Researcher: The target is the ribosomal processing cysteine protease Prp from Filifactor: MTKISIIDNHVSKKLQISLEGHSGYADAGEDIVCSAISVLSQAIFNGITEVLKYDISYKVQDGYFYFEIPDSMLKQDSRVKALLDTFVLNLKDLEIQYKDYIKLCIEEVH

The starting nanobody, numbered sequentially along its chain, is: QVQLVESGGGLVQAEGSLRLSCLVSGDYDISDTMGWYRQAPGKQREFVARINPFGIISYADSVRGRFTISKDNSKKTLYLQMGSLQPEDTAVYYCRLFGLDDYWGQGTQVTVSS

Folding the sequences together gives this model.
Amino acid sequence: MTKISIIDNHVSKKLQISLEGHSGYADAGEDIVCSAISVLSQAIFNGITEVLKYDISYKVQDGYFYFEIPDSMLKQDSRVKALLDTFVLNLKDLEIQYKDYIKLCIEEVH
Amino acid sequence: QVQLVESGGGLVQAEGSLRLSCLVSGDYDISDTMGWYRQAPGKQREFVARINPFGIISYADSVRGRFTISKDNSKKTLYLQMGSLQPEDTAVYYCRLFGLDDYWGQGTQVTVSS
């Protein structure tokens, strides 16, 4: 199961995104669920960093991807919000299609 | 601990070329973004080029087509091939490695004379 966490952290004033684990849908190299999540998350990350030219904190490891978006960036640039809304929209759709393989948690921290 | 050491800077005439190297030492994350930045006297440090964790290369508009960034993971070295150099390219050039942590080299001076 791939766990996807999106935390709107009001203490640190950033949106924190983490993706971890394997979906268990199929073997590595044949897992269309893992591939869909990887392409979507990389597209959003690259949109922010390479198209919009922002530097953001992140970590990439085998089976783990984390990045964070400062609240100030979201407030000042509606294009960043549009990318993140697109990300969430597609993650919710994937979770519905592959409910036994994807867990999406969206939370706020005060 | 990670250290970045730039080399290859110097004095060159306009339209000339230089190749900068950045040697990375220590226990670093090969997935971190590696890039070049520069700071001219009296100006803020500015982006030049980078390679992101997924292999996408980006350039500042002012250097696109003239500069080429590359890396050799076996040598732990980041390169910047600079061509068609102009006096406006005169700056201290810094190597950067960042992800969760943010590391900078000490810089190497590039001076382009007319």

Modeller: Every structure and binding outcome here is a computed prediction, not a measurement.

Researcher: I'm tempted to drop I30S/F98K from the panel. Would that mean missing a better binder?

Modeller: Yes, keep it; it is predicted to bind better and becomes the parent, the design that further swaps build on. In CDR3, Phe98 rests against target Asp55, whereas Lys98 hydrogen-bonds to target Ser57 and retains the backbone bond to target Tyr58. Lysine may suit this polar patch better. Position 30 in CDR1 makes no steady contact either way, but the paired swaps share the credit.

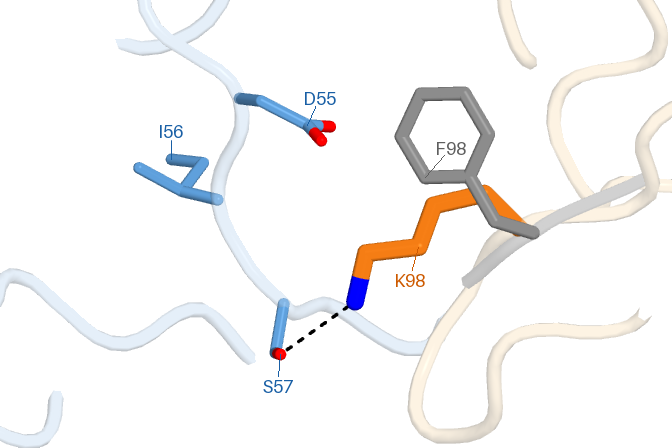
F98K beside target Asp55, Ile56 and Ser57, with the old side chain gray, the new one orange and target residues blue. These views use one predicted model apiece and draw its polar contacts as dashes; the text counts only contacts that most of the models share.

Researcher: Assess whether S58T/G99E damages binding to the target.

Modeller: It does; predicted binding suffers. In CDR2, Thr58 preserves serine's hydrogen bond to target Glu50. In CDR3, Glu99 gives up glycine's backbone bond with target Tyr58 and forms a salt bridge with target Lys59, which binder Asp29 no longer engages. The lost backbone pairing is a plausible cost.

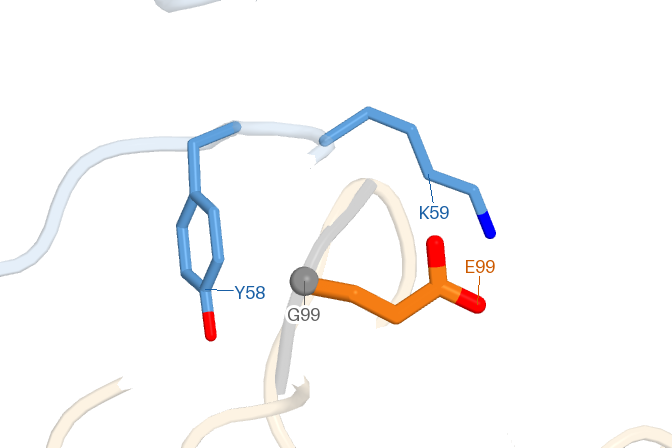
G99E with target Tyr58 and Lys59.

Researcher: Predict the direction in which T33Y/L100I shifts affinity.

Modeller: Downward; predicted affinity drops. In CDR1, Tyr33 keeps the backbone bond to target Tyr58 but replaces threonine's additional hydrogen bond with packing. In CDR3, Ile100 lacks leucine's contact with target Lys59, and binder Lys98 loses its bond to target Ser57. Either swap could be responsible.

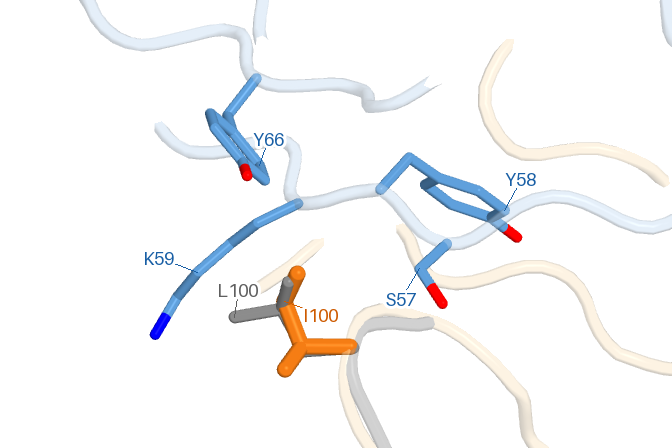
L100I with target Ser57, Tyr58, Lys59 and Tyr66.

Researcher: Is the D29N/S58T variant better, worse or the same as the parent?

Modeller: About the same in the predictions, so the parent stays. In CDR1, Asn29 exchanges aspartate's salt bridge with target Lys59 for a hydrogen bond to the backbone of target Val60. Binder Thr58 still bonds to target Glu50. The salt bridge appears replaceable, and either small hydroxyl side chain seems to serve at binder position 58.

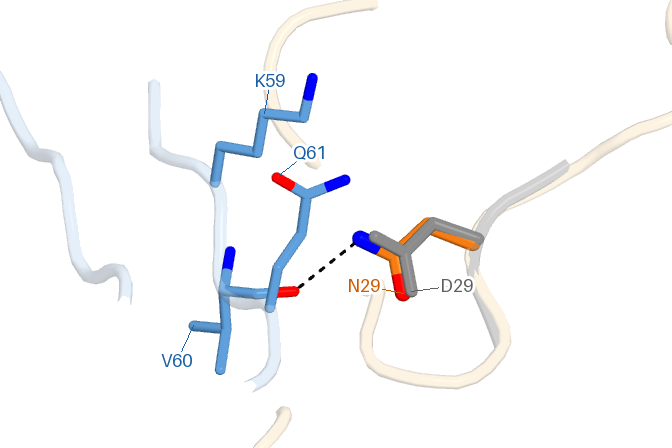
D29N near target Lys59, Val60 and Gln61.

Researcher: True or false: D32Y/F54I would boost the binder's affinity.

Modeller: False; predicted affinity falls steeply. In the parent, CDR1's Asp32 only grazes target Tyr58, while CDR2's Phe54 nestles against target Gln42, Phe45, Val60 and Phe65. The variant cannot be placed reliably, so its contacts offer no explanation. Removing an aromatic ring from that largely hydrophobic patch is a reasonable suspect, though Tyr32 may also hurt.

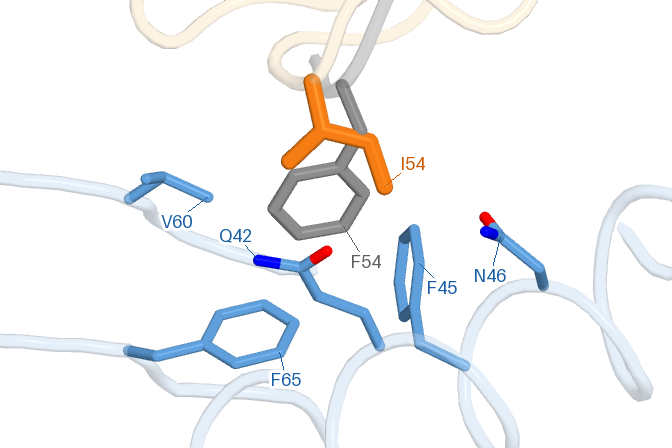
F54I with target Gln42, Phe45, Asn46, Val60 and Phe65.

Researcher: Does D29S/I56T reduce binding to the target?

Modeller: No, predicted binding holds, and the parent is unchanged. Binder Ser29 loses the bridge to target Lys59 and just brushes target Val60. In CDR2, Ile56 lies against target Asn46 and Glu50, while the smaller threonine keeps only the Glu50 contact. Both losses seem tolerable here.

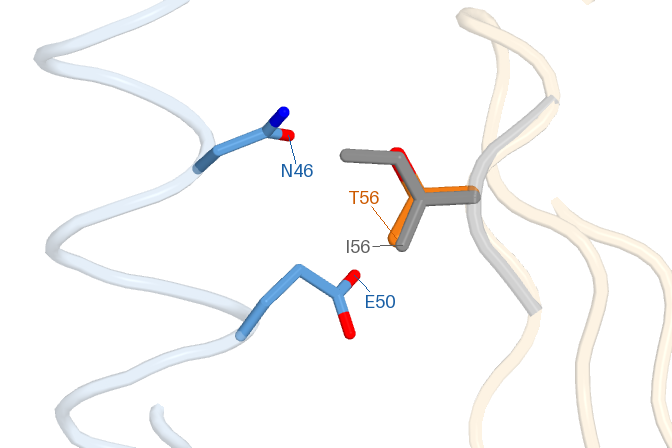
I56T beside target Asn46 and Glu50.

Researcher: Would I miss a better binder by dropping T33Y/F54Y?

Modeller: No, drop it; predicted binding declines sharply. Binder Tyr54 still meets target Gln42 and Phe45 but loses phenylalanine's contacts with target Val60 and Phe65. Its added hydroxyl may fit poorly among those nonpolar side chains. Binder Tyr33 again sacrifices a hydrogen bond to target Tyr58, so the blame may be shared.

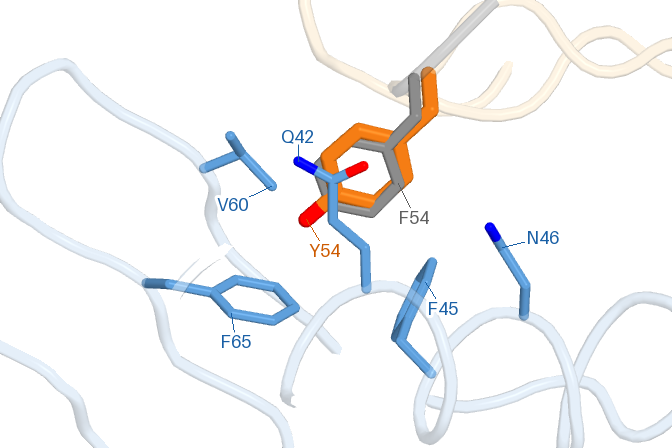
F54Y among target Gln42, Phe45, Asn46, Val60 and Phe65.

Researcher: Assess whether D29S/D101S damages binding.

Modeller: It doesn't; modelled binding is stable, and the parent stays. Binder Ser29 again gives up the bridge to target Lys59, and position 101 in CDR3 has no steady contact as aspartate or serine. Binder Arg50 comes near the similarly charged target Lys53, and binder Ile56 leaves target Glu50, with no evident net cost.

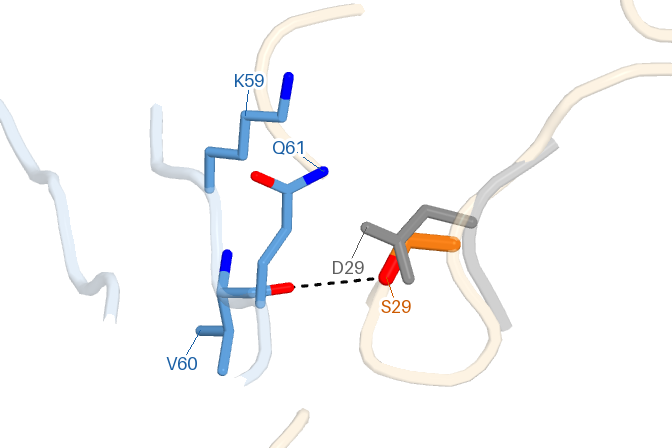
D29S with target Lys59, Val60 and Gln61.

Researcher: Which way does I56T/G99K shift affinity?

Modeller: Downward; a large drop is predicted. Binder Thr56 gains a hydrogen bond to target Asn46, but binder Lys99 loses glycine's backbone pairing and only skims target Ser57 and Tyr58. Contacts from binder Asp29, Phe54 and Lys98 also disappear. Both charges at position 99 accompany the same lost backbone bond, which suggests this spot needs glycine's small size or flexibility.

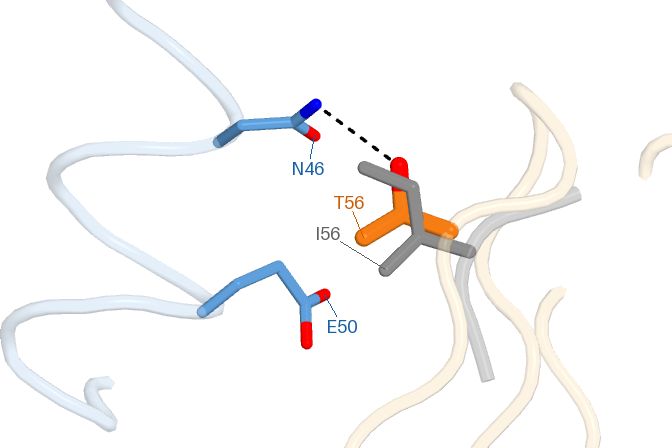
I56T with target Asn46 and Glu50.

Researcher: Is R50D/F54W better, worse or the same as the parent?

Modeller: Far worse, by prediction. In CDR2, Arg50 forms a salt bridge with target Glu50 and a hydrogen bond to the backbone of target Thr49. Aspartate loses both and puts a negative charge beside that glutamate, which also loses its bond to binder Asn52. Binder Trp54 keeps phenylalanine's partners, so the charge reversal looks the likelier cause, although the larger ring may disturb its neighbours.

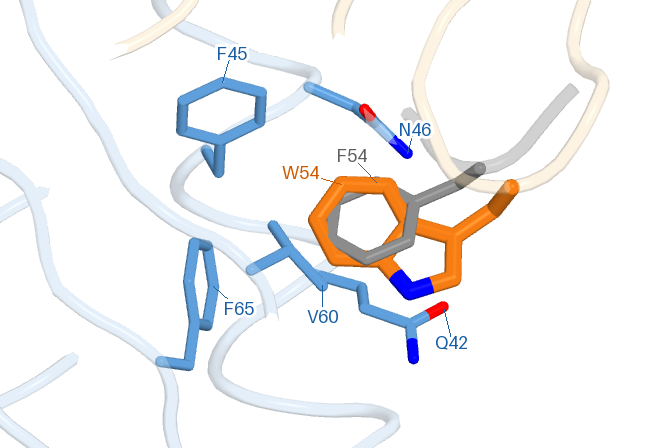
F54W beside target Gln42, Phe45, Asn46, Val60 and Phe65.

Researcher: True or false: P53L/K98L would raise affinity.

Modeller: False; computed affinity goes down a long way. The parent's Pro53, in CDR2, fits against target Phe45, Tyr58 and Val60, and its Lys98 bonds to target Ser57. No dependable arrangement emerges for the variant, so its contacts are unknown. Proline's rigid ring may help shape the loop, but this pair cannot isolate that.

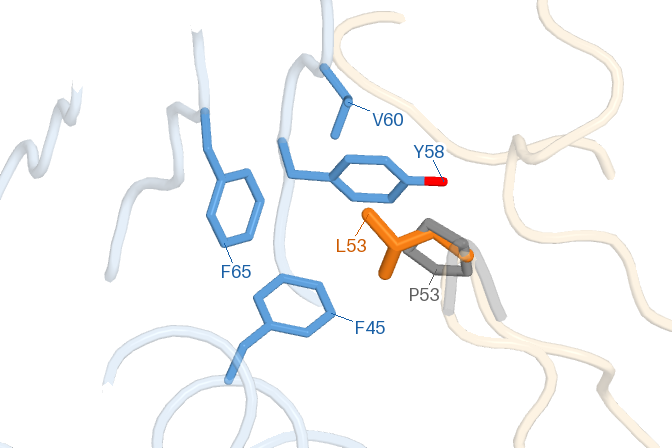
P53L with target Phe45, Tyr58, Val60 and Phe65.

Researcher: Does I56T/K98L reduce binding?

Modeller: Yes, it reduces predicted binding. Binder Leu98 loses the hydrogen bond to target Ser57 and leans on target Asp55, much as the original phenylalanine does. New contacts, including a bond from binder Thr56 to target Asn46, do not compensate. Since I56T is tolerated alongside D29S, this hints that position 98 prefers a polar side chain.

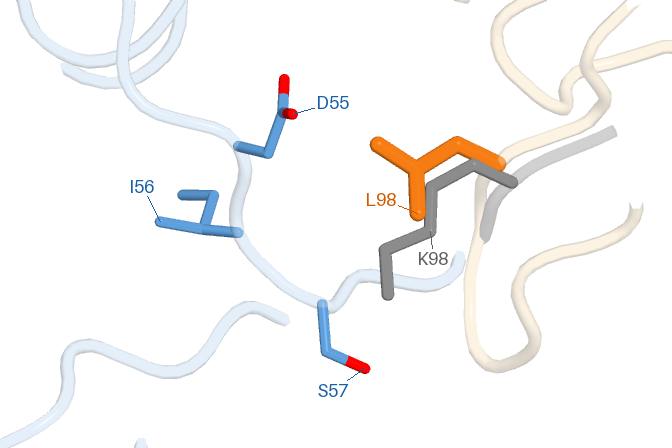
K98L near target Asp55, Ile56 and Ser57.

Researcher: If I leave F54Y/K98Y off the panel, am I missing a better binder?

Modeller: No, leave it off; predicted binding is much weaker. These swaps alter both the binder's Phe54, on the hydrophobic patch, and its Lys98, the partner of target Ser57. The variant's placement is too uncertain to show why it suffers, though both variants carrying Tyr54 fare very poorly.

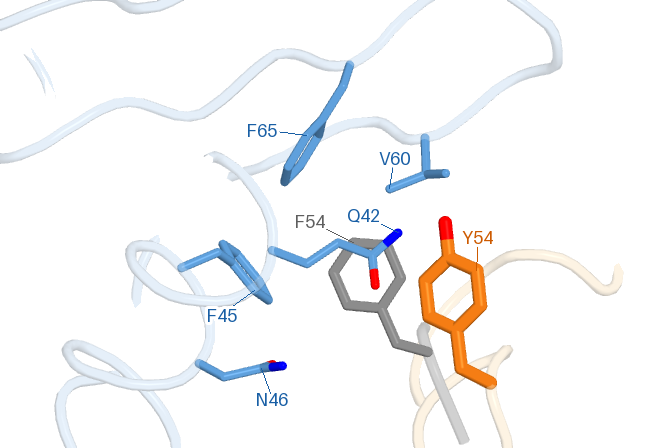
F54Y, with the variant laid onto the parent's pose, beside target Gln42, Phe45, Asn46, Val60 and Phe65.

Researcher: Assess whether D29S/R96N damages binding.

Modeller: It does; modelled binding suffers. In CDR3, Arg96 forms a salt bridge with target Asp55, whereas the shorter, neutral asparagine makes no lasting contact. Binder Lys98 takes over that bridge but abandons target Ser57, and binder Arg50 loses its bond to target Thr49. Binder Ser29, here bonded to the backbone of target Val60, is tolerated in other variants, so R96N is the likelier cause.

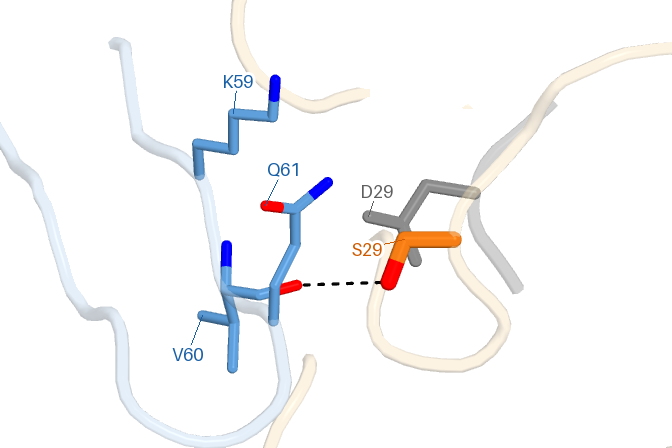
D29S beside target Lys59, Val60 and Gln61.

Researcher: Predict the direction in which D29E/L100F shifts affinity.

Modeller: Upward; predicted affinity rises, and this variant becomes the parent. The binder's longer Glu29 trades the bridge with target Lys59 for hydrogen bonding and packing with target Gln61. Binder Phe100 keeps the backbone bond to target Tyr58 and lies against target Lys59 and Tyr66, though it loses leucine's packing with Tyr58. The extra reach and the flat aromatic surface could each help, but their effects are not separated.

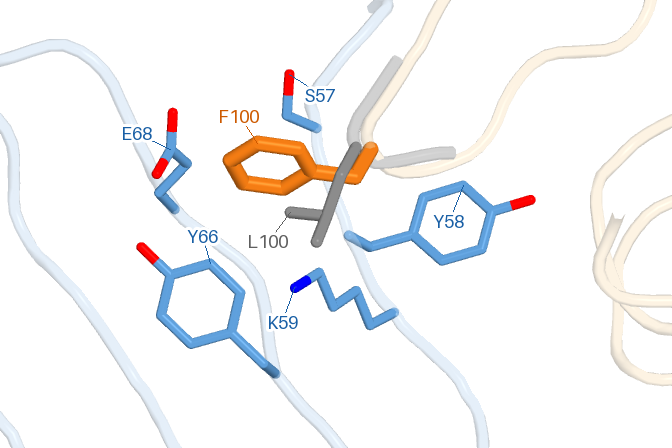
L100F with target Ser57, Tyr58, Lys59, Tyr66 and Glu68.

Researcher: Is E29D/I56T better, worse or the same as this parent?

Modeller: Worse, in the predictions. Binder Asp29 loses target Gln61 and only brushes target Val60, without regaining its former salt bridge. Binder Ser31 stops packing against that valine, while binder Thr56 exchanges packing for a hydrogen bond at target Asn46. This supports a role for Glu29, although threonine may contribute to the decline.

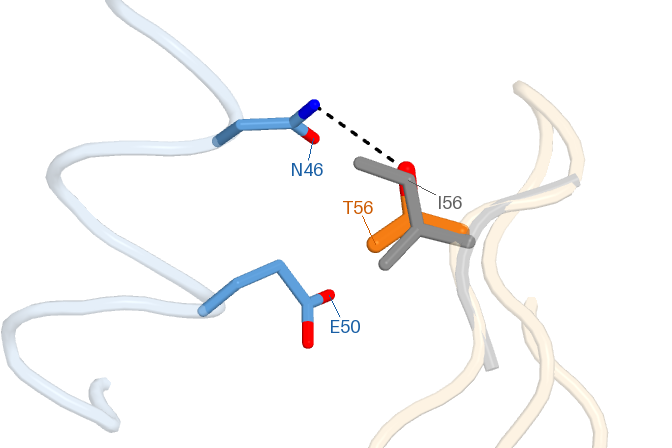
I56T near target Asn46 and Glu50.

Researcher: True or false: S31V/I56T would boost affinity.

Modeller: False; predicted affinity goes down. In CDR1, Val31 still touches target Val60 but has no hydroxyl to make serine's hydrogen bond to its backbone. Binder Thr56 again bonds to target Asn46, while packing is lost between binder Glu29 and target Gln61, and between binder Phe54 and target Val60. The missing serine hydroxyl may matter, but neither swap is isolated.

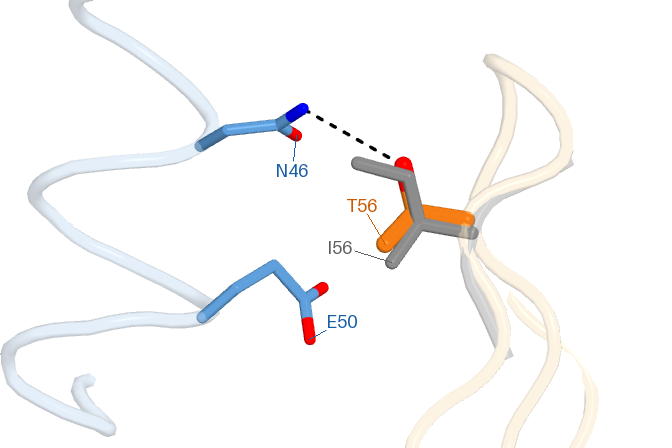
I56T alongside target Asn46 and Glu50.

Researcher: Which design is best overall?

Modeller: The one carrying D29E/I30S/F98K/L100F. It is predicted to bind better than the start, with moderate confidence in its modelled interface. Its sequence is: QVQLVESGGGLVQAEGSLRLSCLVSGDYESSDTMGWYRQAPGKQREFVARINPFGIISYADSVRGRFTISKDNSKKTLYLQMGSLQPEDTAVYYCRLKGFDDYWGQGTQVTVSS

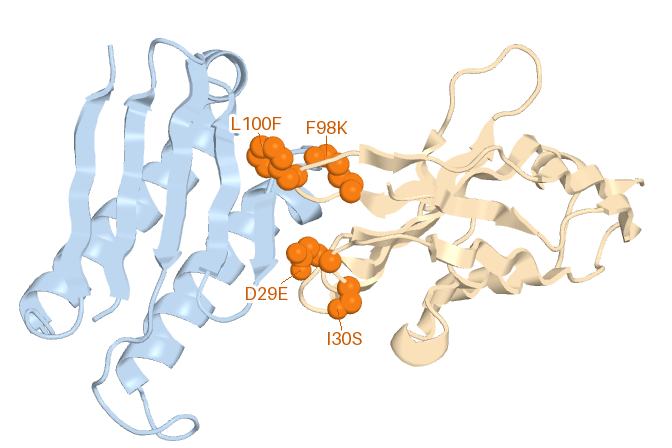
The whole final complex, with the target pale blue, the binder pale orange and side chains that differ from the start as orange spheres.

Researcher: What does this target want from a binder?

Modeller: The predictions favor backbone pairing with the target strand around Tyr58, through binder Gly99 and Phe100, supported by small, hydrogen-bonding Thr33. They also favor the binder's rigid Pro53 and nonpolar, aromatic Phe54 on the patch around target Phe45, Val60 and Phe65. Positive charges at binder Arg50 and Arg96 meet target Glu50 and Asp55, while binder Asn52 and Ser58 add hydrogen bonds to that glutamate.

Around this core, they favor polar Lys98 for target Ser57, a hydroxyl at binder position 31 for the backbone of target Val60, and binder Glu29 together with Phe100, reaching target Gln61 and Tyr66 respectively. On the binder, they argue against charged side chains at 99, an acid at 50, tyrosine at 33, hydrophobic residues at 98, and replacing Pro53, Phe54 or Arg96. Because the swaps all come in pairs, each single-position preference remains an inference.